Nanobody design against an SgcJ/EcaC family oxidoreductase

Target, an SgcJ/EcaC family oxidoreductase from an Acidobacteriota bacterium: MSATYDAIQAGNANFMAAFQRGDAAGVAACYTADGQLLPPGSTPLSGTANITAFWQGAMSLGIKSAQLATQSIEERGDLAVEVGQYTLDIQPDGTAAMTDIGKYVVVWKNDGGTWKLHVDIWNTNNPA

Starting nanobody binder, numbered sequentially along the chain: EVQLVESGGGLVQAGGSLRLSCVASGIISAGNLLAWYRQPPGNERDWVATIYQSLTSYADSVKGRFTVSRDNAKNTLYLQMNSLEPEDTATYYCWDFNNKIWGQGTLVTVSS

This is the structural model for those sequences.
């Protein structure tokens, strides 16, 4: 396992921990300041304020946790491309839980010696 | 402003089937978290089913009998109700968690 692989695992762990504690600003801090989200059903969102608002909205709707599992990493200098699988636990208050399993591609950027999420696209494995 | 209108309620015999519709006046994206609730006479509103993208979940009392689905081209949420029981008698409401709005409801009466 490369040093970059280990750094990305640590970054994903920080993301998951912030999400678990309901800390949308902490999740957004895992991204570069000019980072982008490409969520399903939405135009791209850019920057810390918009990323914070997106994850706060997701948490408020009832997305309780995110689990990220790296499948591959290709490093190219100060960028790395991660392909992985996500699992979202979704349970709005008063309803039964749902589990969304899907895949993502994250472009990571080495930002001053720290690897951060730079571009983040994902979609569900469930049929349309 | 999104508005929701339910339809398809009526009187049906036990064991029968009924399909409810909930039409939105605006575009409901696949990312909206939508649900059916029901209010039996003299009781509180109870959750029935939720749909998020292609994911669905159901209350235990309806599991295996009811199916929630959506048709994005028609901005419509559906509830297919099979093997209806008198205990399913209620006013049925659709709910949009994102917009925090209720429909006006459609009455379902299941006779024994």
């Amino acid at each position: 396992m490369s040093a970059t692989y280990d750094a990305i695992q640590a970054g994903n762990a920080n993301f998951m921990a912030a999400f678990q504690r309901g800390d949308a600003a902490g999740v957004a801090a895992c991204y570069t300041a000019d980072g982008q989200l490409l969520p399903p059903g939405s135009t791209p969102l850019s920057g810390t304020a918009n990323i914070t608002a997106f994850w706060q909205g997701a948490m408020s709707l009832g997305i309780k946790s995110a689990q990220l599992a790296t499948q591959s990493i290709e490093e190219r200098g100060d960028l790395a491309v991660e392909v992985g699988q996500y699992t979202l636990d979704i349970q709005p208050d008063g309803t039964a839980a749902m589990t969304d399993i899907g895949k993502y591609v994250v472009v990571w950027k080495n930002d001053g010696g720290t690897w951060k999420l730079h571009v983040d696209i994902w979609n569900t494995n469930n049929p349309a | 402003e999104v508005q929701l209108v339910e339809s398809g309620g009526g009187l049906v015999q036990a064991g029968g089937s009924l399909r409810l519709s909930c039409v939105a006046s605006g575009i409901i994206s696949a990312g909206n978290l939508l649900a059916w609730y029901r209010q039996p006479p003299g009781n509180e509103r109870d959750w029935v089913a939720t749909i998020y993208q292609s994911l669905t979940s159901y209350a235990d009392s309806v599991k295996g009998r009811f199916t929630v689905s959506r048709d994005n081209a028609k901005n419509t949420l559906y509830l297919q109700m099979n093997s209806l029981e008198p205990e399913d008698t209620a006013t049925y409401y659709c709910w949009d968690f994102n917009n925090k709005i209720w429909g006006q409801g459609t009455l379902v009466t299941v006779s024994s």

All structures and binding outcomes here are predictions from computed models, not measurements.

Variant 1. Substituting T50→S and S54→T in the binder's CDR2 and N98→I in CDR3 is predicted to weaken binding relative to the parent, the best design so far (here the starting one). Serine lacks threonine's methyl group and only grazes target M98, which may be the cost. Binder T54 keeps the hydrogen bond to the backbone of target P127 and adds contact with A128, while binder I98 still meets target L61.

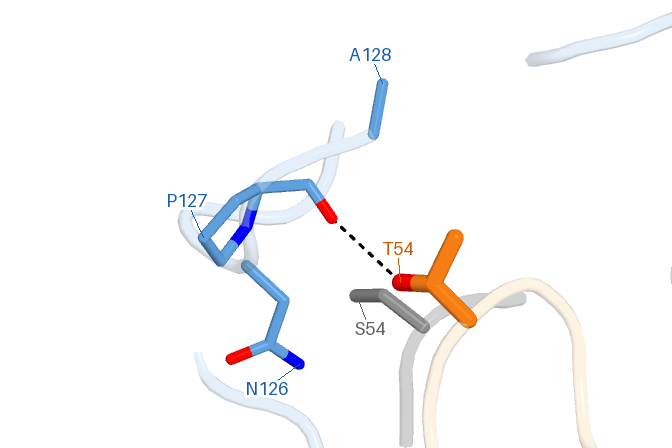
Binder S54→T near target N126, P127 and A128, with the old side chain gray, the new one orange and target residues blue. Dashes in these pictures mark polar contacts in a single prediction; the description keeps to bonds found in a majority of the models.

Variant 2. T56→I in CDR2 with F97→V in CDR3 is predicted to diminish binding sharply. No reliable complex emerges, so the new contacts are unknown. In the parent, binder T56 only skims target M98, whereas F97 rests against target loop residue P92. Aromatic rings pair well with proline, and valine may be a poor replacement.

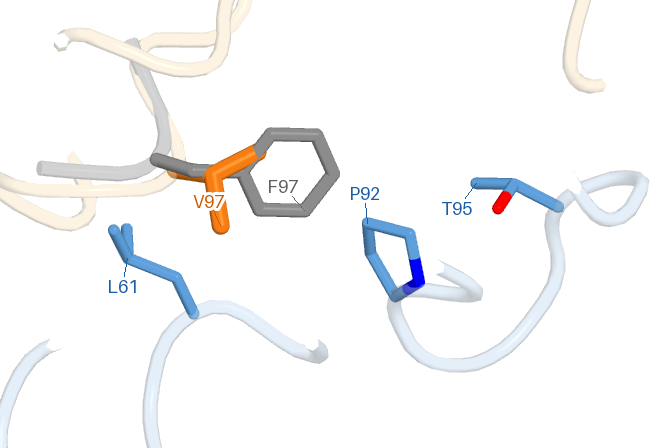
Binder F97→V with target L61, P92 and T95.

Variant 3. With Q53→A and S57→M in CDR2 and N98→M, predicted binding is much weaker, and the binder's placement is uncertain. The parent's small S57 lies against target A96 and M98, where methionine may not fit, though the other substitutions could contribute.

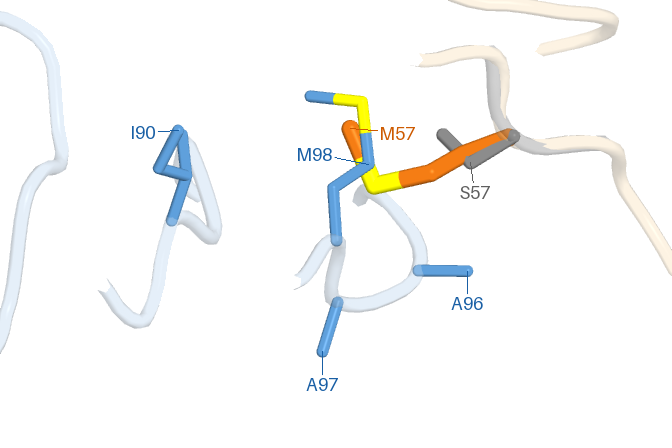
Binder S57→M, laid onto the parent's pose, near target A96, A97 and M98.

Variant 4. T50→N, L55→F and N98→R are predicted to be very harmful, and the model cannot place the binder with confidence. In the parent, CDR2 residue L55 lies against target T99, D100 and N126. A rigid ring may suit that polar patch poorly, but its effect cannot be separated from the others.

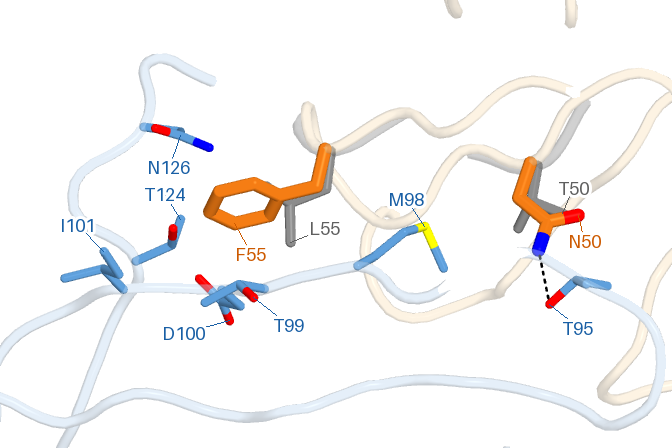
Binder L55→F and T50→N near target M98, T99, D100 and N126.

Variant 5. L33→V in CDR1, with S57→N and Y58→F in CDR2, is predicted to weaken binding greatly. The shorter valine loses most of the contact with target P92, and binder F58 gives up a faint touch on target A96. Binder N57 trades packing against target A96 for a hydrogen bond to the A97 backbone, which apparently does not offset these losses.

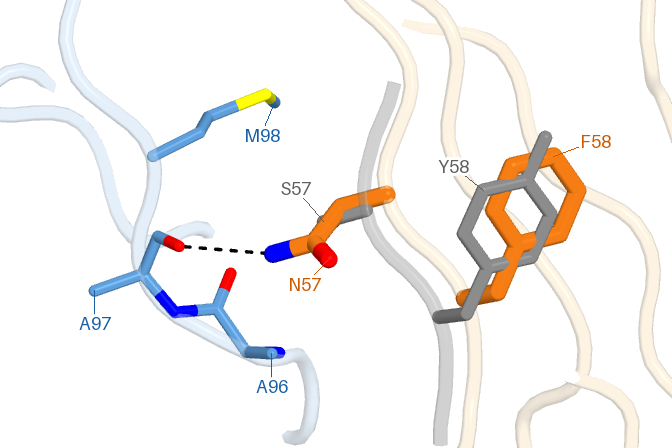
Binder S57→N and Y58→F beside target A96, A97 and M98.

Variant 6. T50→M, Y58→M and F97→Y are predicted to be harmless but bring no gain, so the parent stays. Binder M50 reaches beyond target M98 to P92 and T95, while binder M58 remains peripheral. Tyrosine preserves the ring against target P92, which probably explains why it is tolerated.

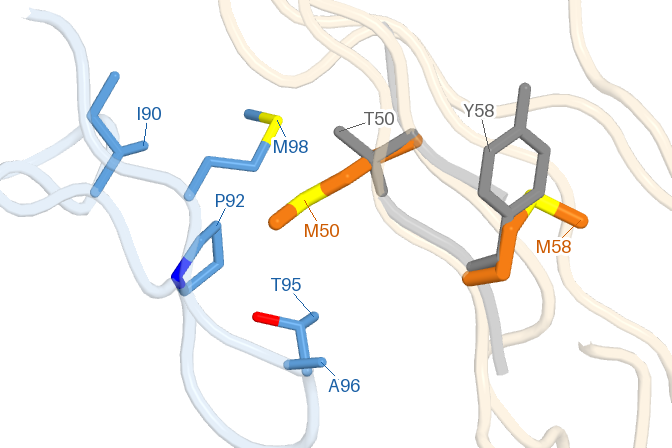
Binder T50→M and Y58→M near target P92, T95, A96 and M98.

Variant 7. Predicted binding is weaker with T56→V and N98→T. Binder V56 brushes target M98 just as threonine does. The shorter side chain at binder position 98 draws back from target helix residue L61, but Q53 gains contact with target T124, so the contacts give no clear explanation.

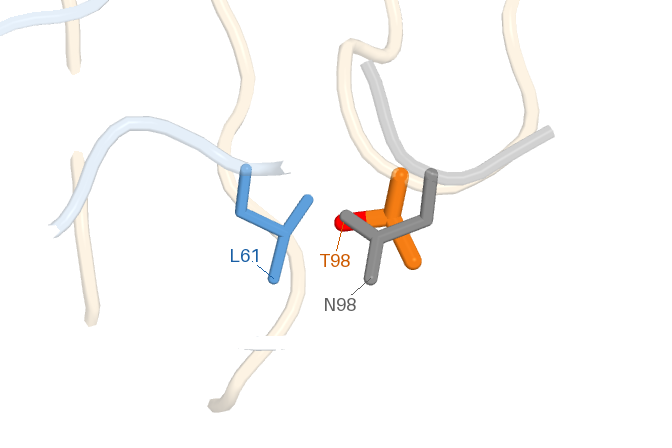
Binder N98→T beside target L61.

Variant 8. L55→Q, Y58→F and N98→M are predicted to diminish binding. Binder Q55 hydrogen-bonds to target N126 and the T99 backbone but gives up leucine's contact with D100. Binder F58 again leaves target A96, and the new methionine still meets target L61. Added hydrogen bonds need not pay off, since polar groups must shed water to form them.

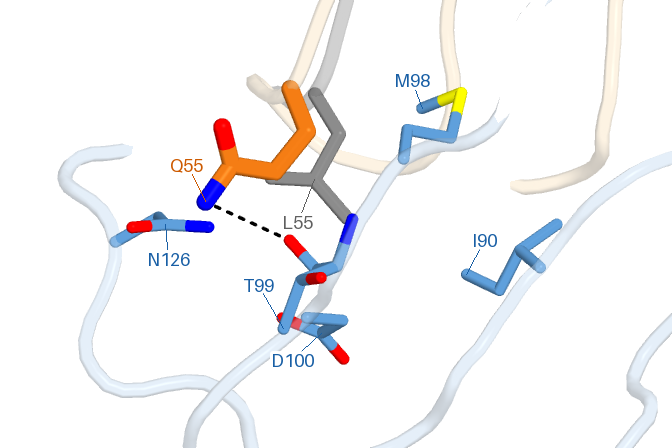
Binder L55→Q near target T99, D100 and N126.

Variant 9. The pair L55→E and N98→T is predicted to be harmful. Binder E55 hydrogen-bonds to target N126 but brings a negative charge near target D100, a plausible penalty. Binder T98 keeps contact with target L61 here, though its presence in variant 7 also makes it a suspect.

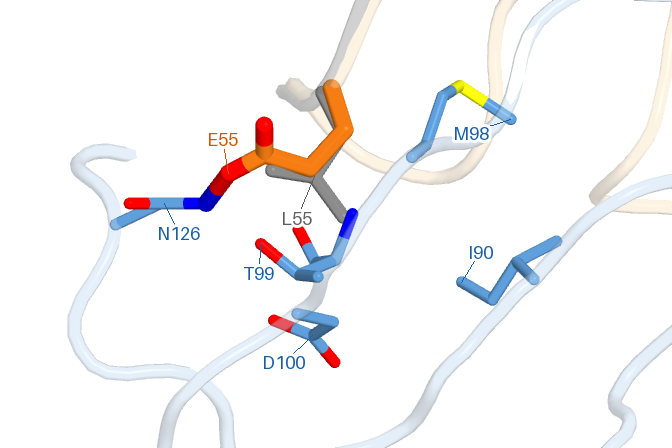
Binder L55→E near target T99, D100 and N126.

Variant 10. S29→G and L33→I in CDR1, with S54→G in CDR2, are predicted to boost binding, and this variant becomes the parent. Binder position 29 stays clear of the target, I33 keeps contact with target P92, and G54 loses the hydrogen bond to target P127. Binder L55 now reaches target M98, and F97 reaches target T95. The glycines may let the loops settle more closely, though no substitution is tested alone.

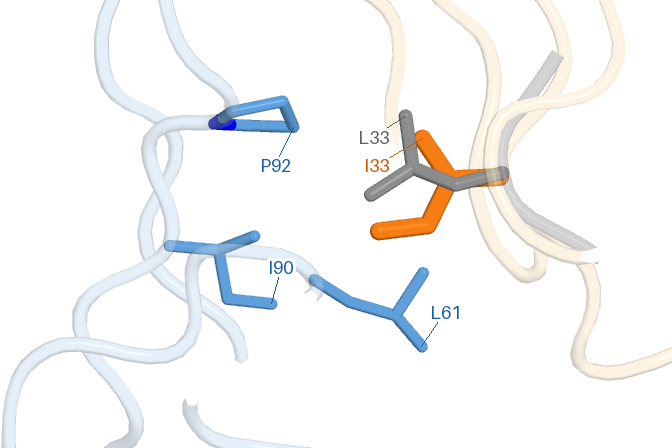
Binder L33→I with target L61, I90 and P92.

Variant 11. L55→M, S57→Y and N98→H are predicted to weaken binding severely. Binder M55 loses leucine's contacts with target M98 and D100, and H98 stays against target L61. Binder Y57 meets only target M98, as serine does, so its bulk adds no partners and may displace the loop.

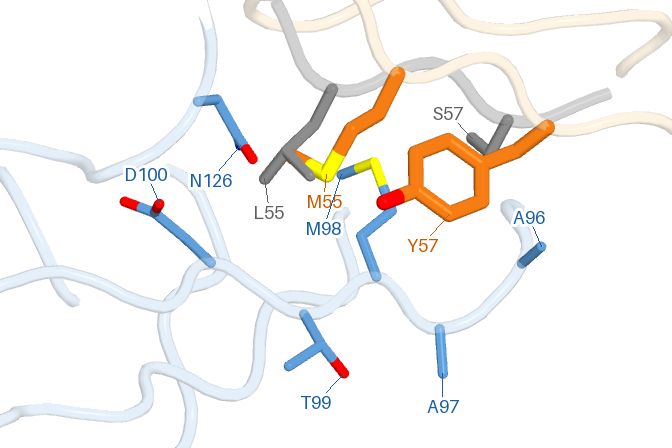
Binder L55→M and S57→Y near target M98, T99, D100 and N126.

Variant 12. T50→S with N98→Y leaves predicted binding about the same, and the parent is kept. Binder S50 again loosens its hold on target M98, and Y98 moves from target L61 to G57. Binder I33 gains target L61 and I90, while F97 loses target T95, so gains and losses may cancel.

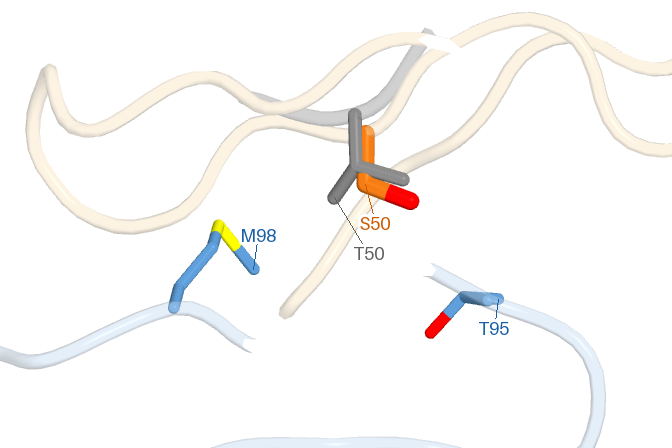
Binder T50→S beside target T95 and M98.

Variant 13. T50→L and G54→Y are predicted to diminish binding. Binder L50 extends from target M98 to P92 and T95, and Y54 leans on target P127 and A128. However, binder S57 loses target M98, suggesting that the added bulk shifts CDR2.

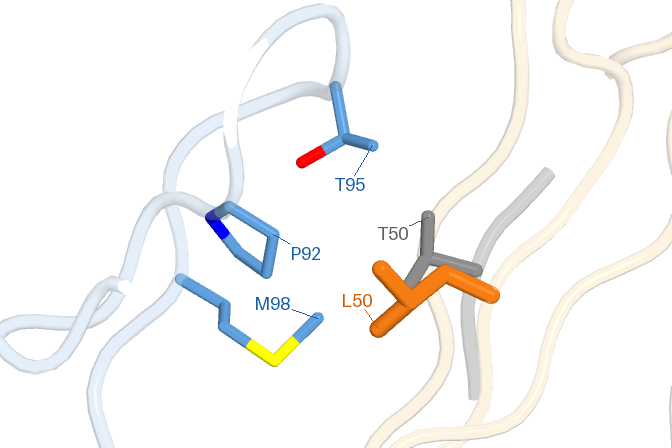
Binder T50→L with target P92, T95 and M98.

Variant 14. G31→F in CDR1 and Q53→N in CDR2 are predicted to strengthen binding, giving a new parent. Where glycine makes no lasting contact, binder F31 nestles among target helix residues F54, W55, A58 and L61 and loop residue I63, a hydrophobic pocket well suited to a ring. Binder N53 keeps contact with target T124 and adds a hydrogen bond to D100 and a backbone hydrogen bond with N126. Either substitution, or both, could account for the gain.

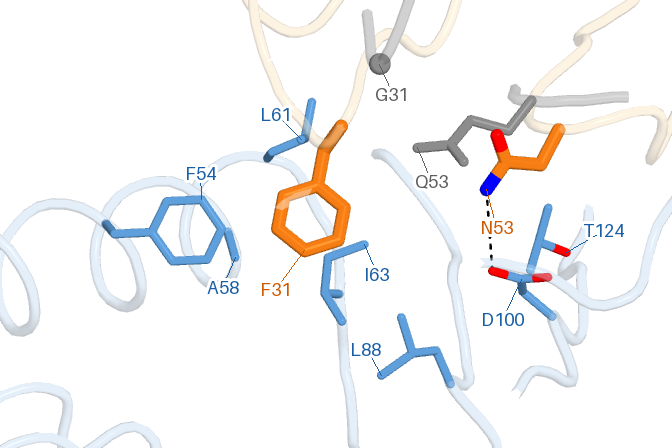
Binder G31→F and Q53→N with target F54, A58, L61, I63, D100 and T124.

Variant 15. Predicted binding is far weaker with L55→M, F97→L and N98→G. Binder M55 exchanges target N126 for T99, and G98 remains at the fringe of target L61. Binder L97 keeps target P92 and gains L61 but loses T95. As in variant 2, removing the ring may be costly, although M55 also accompanies the large drop in variant 11.

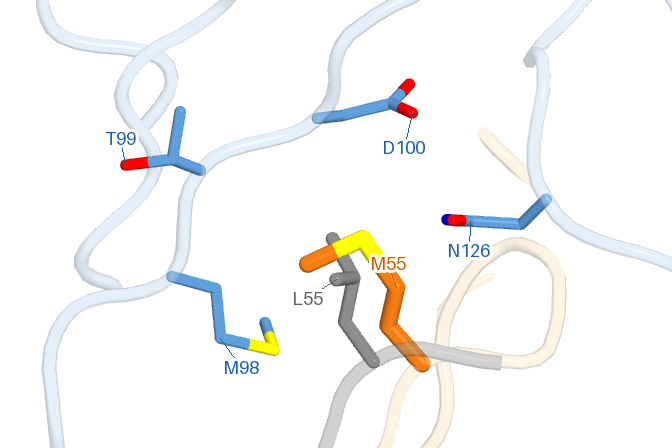
Binder L55→M near target M98, T99, D100 and N126.

Variant 16. L55→S and T56→V are predicted to be neutral, so the parent stands. Binder V56 remains marginal, while S55 replaces leucine's packing with hydrogen bonds to target N126 and the T99 backbone. Binder S57 also gains a hydrogen bond to the backbone of target A96. Glutamine at position 55 does not bring this extra bond, so serine's small size may let CDR2 lie closer.

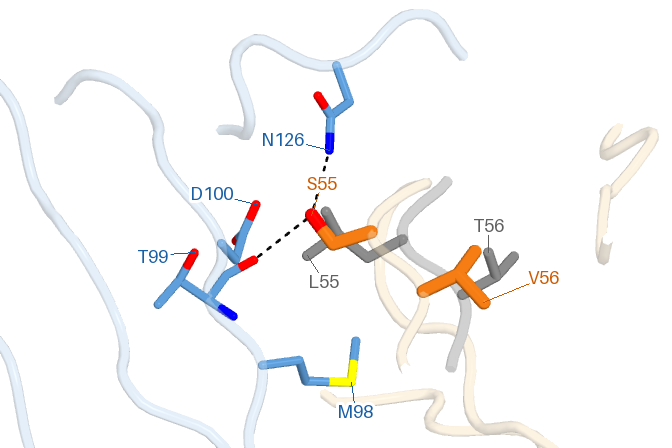
Binder L55→S and T56→V near target M98, T99 and N126.

Variant 17. T50→M, Y52→I and L55→Y, all in CDR2, are predicted to be very harmful, leaving no dependable model of the complex. Binder M50 is tolerated in variant 6, so the likelier causes are removing the ring that covers target I90 and D100, or introducing one at binder position 55, as in variant 4.

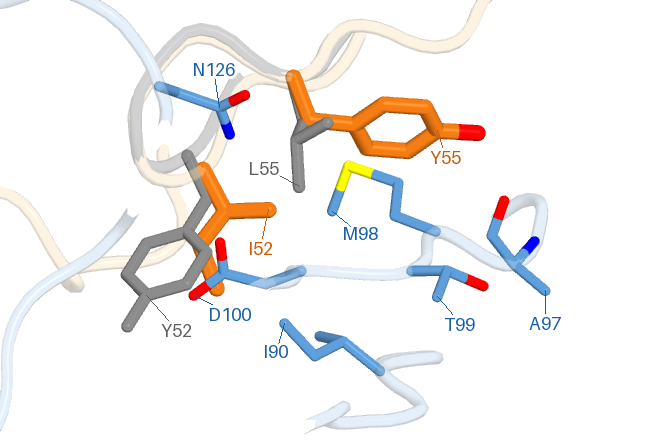
Binder L55→Y and Y52→I, laid onto the parent's pose, near target I90, T99, D100 and N126.

Variant 18. F31→W, Y52→F and L55→S are predicted to boost binding, and the variant becomes the parent. Binder W31 keeps phenylalanine's contacts and also reaches target strand residue L88. Binder F52 holds target I90 and D100 without a hydroxyl, and the S55 and S57 hydrogen bonds of variant 16 return. Since that variant shows no gain, fuller occupation of the pocket is a plausible cause, though F52 may share the credit.

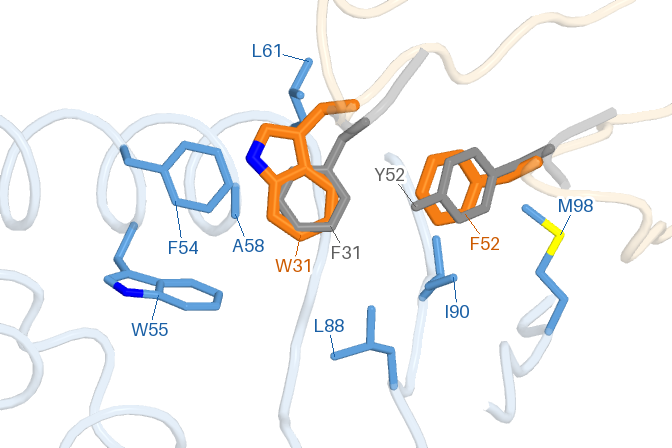
Binder F31→W and Y52→F with target F54, W55, A58, L61, L88 and I90.

Variant 19. G29→H, S57→F and F97→I are predicted to diminish binding greatly, and no trustworthy pose results. Histidine adds bulk where binder G29 skirts target P40 and G41. The other substitutions remove the hydrogen bond to target A96 and the ring against target P92 and T95, so several causes are possible.

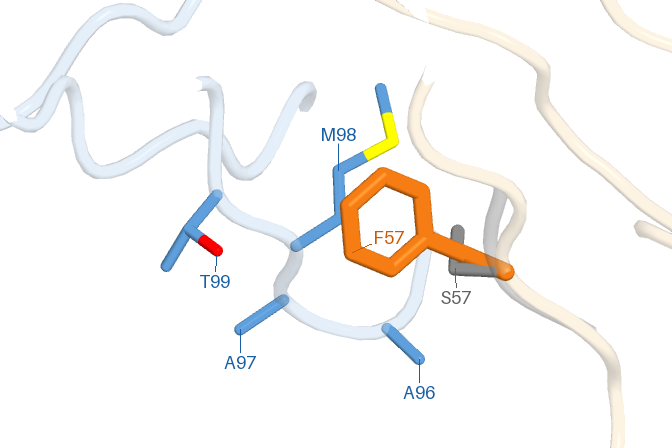
Binder S57→F, laid onto the parent's pose, near target A96, A97 and M98.

The best design is variant 18, with a confidently modelled interface and much stronger predicted binding than the start. It carries S29→G, G31→W, L33→I, Y52→F, Q53→N, S54→G and L55→S.

Final binder: EVQLVESGGGLVQAGGSLRLSCVASGIIGAWNILAWYRQPPGNERDWVATIFNGSTSYADSVKGRFTVSRDNAKNTLYLQMNSLEPEDTATYYCWDFNNKIWGQGTLVTVSS

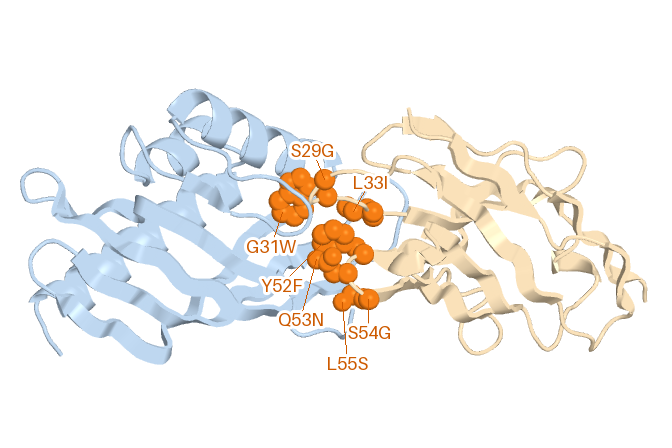
The final complex, with the target pale blue, the binder pale orange and side chains that differ from the start as orange spheres.

Against this target, the predictions favor a large aromatic at binder position 31, filling the pocket of target F54, W55, A58, L61, I63 and L88. They also favor rings at binder position 52, against target I90, and at 97, against target P92. Binder I33 shares that proline, and framework W47 covers target T95 and A96.

Along the target's strands and neighboring loops, they favor compact binder side chains: T50 against target M98, N53 bonding to target D100, S55 bonding to target T99 and N126, and S57 bonding to target A96, with glycine at binder position 54. No replacement for binder N98 appears in an improved variant.

The predictions disfavor anything larger than serine at binder position 57, aliphatic residues at 97, and long, acidic or aromatic replacements at 55. Because the substitutions always come in groups, these preferences are inferred from patterns across variants.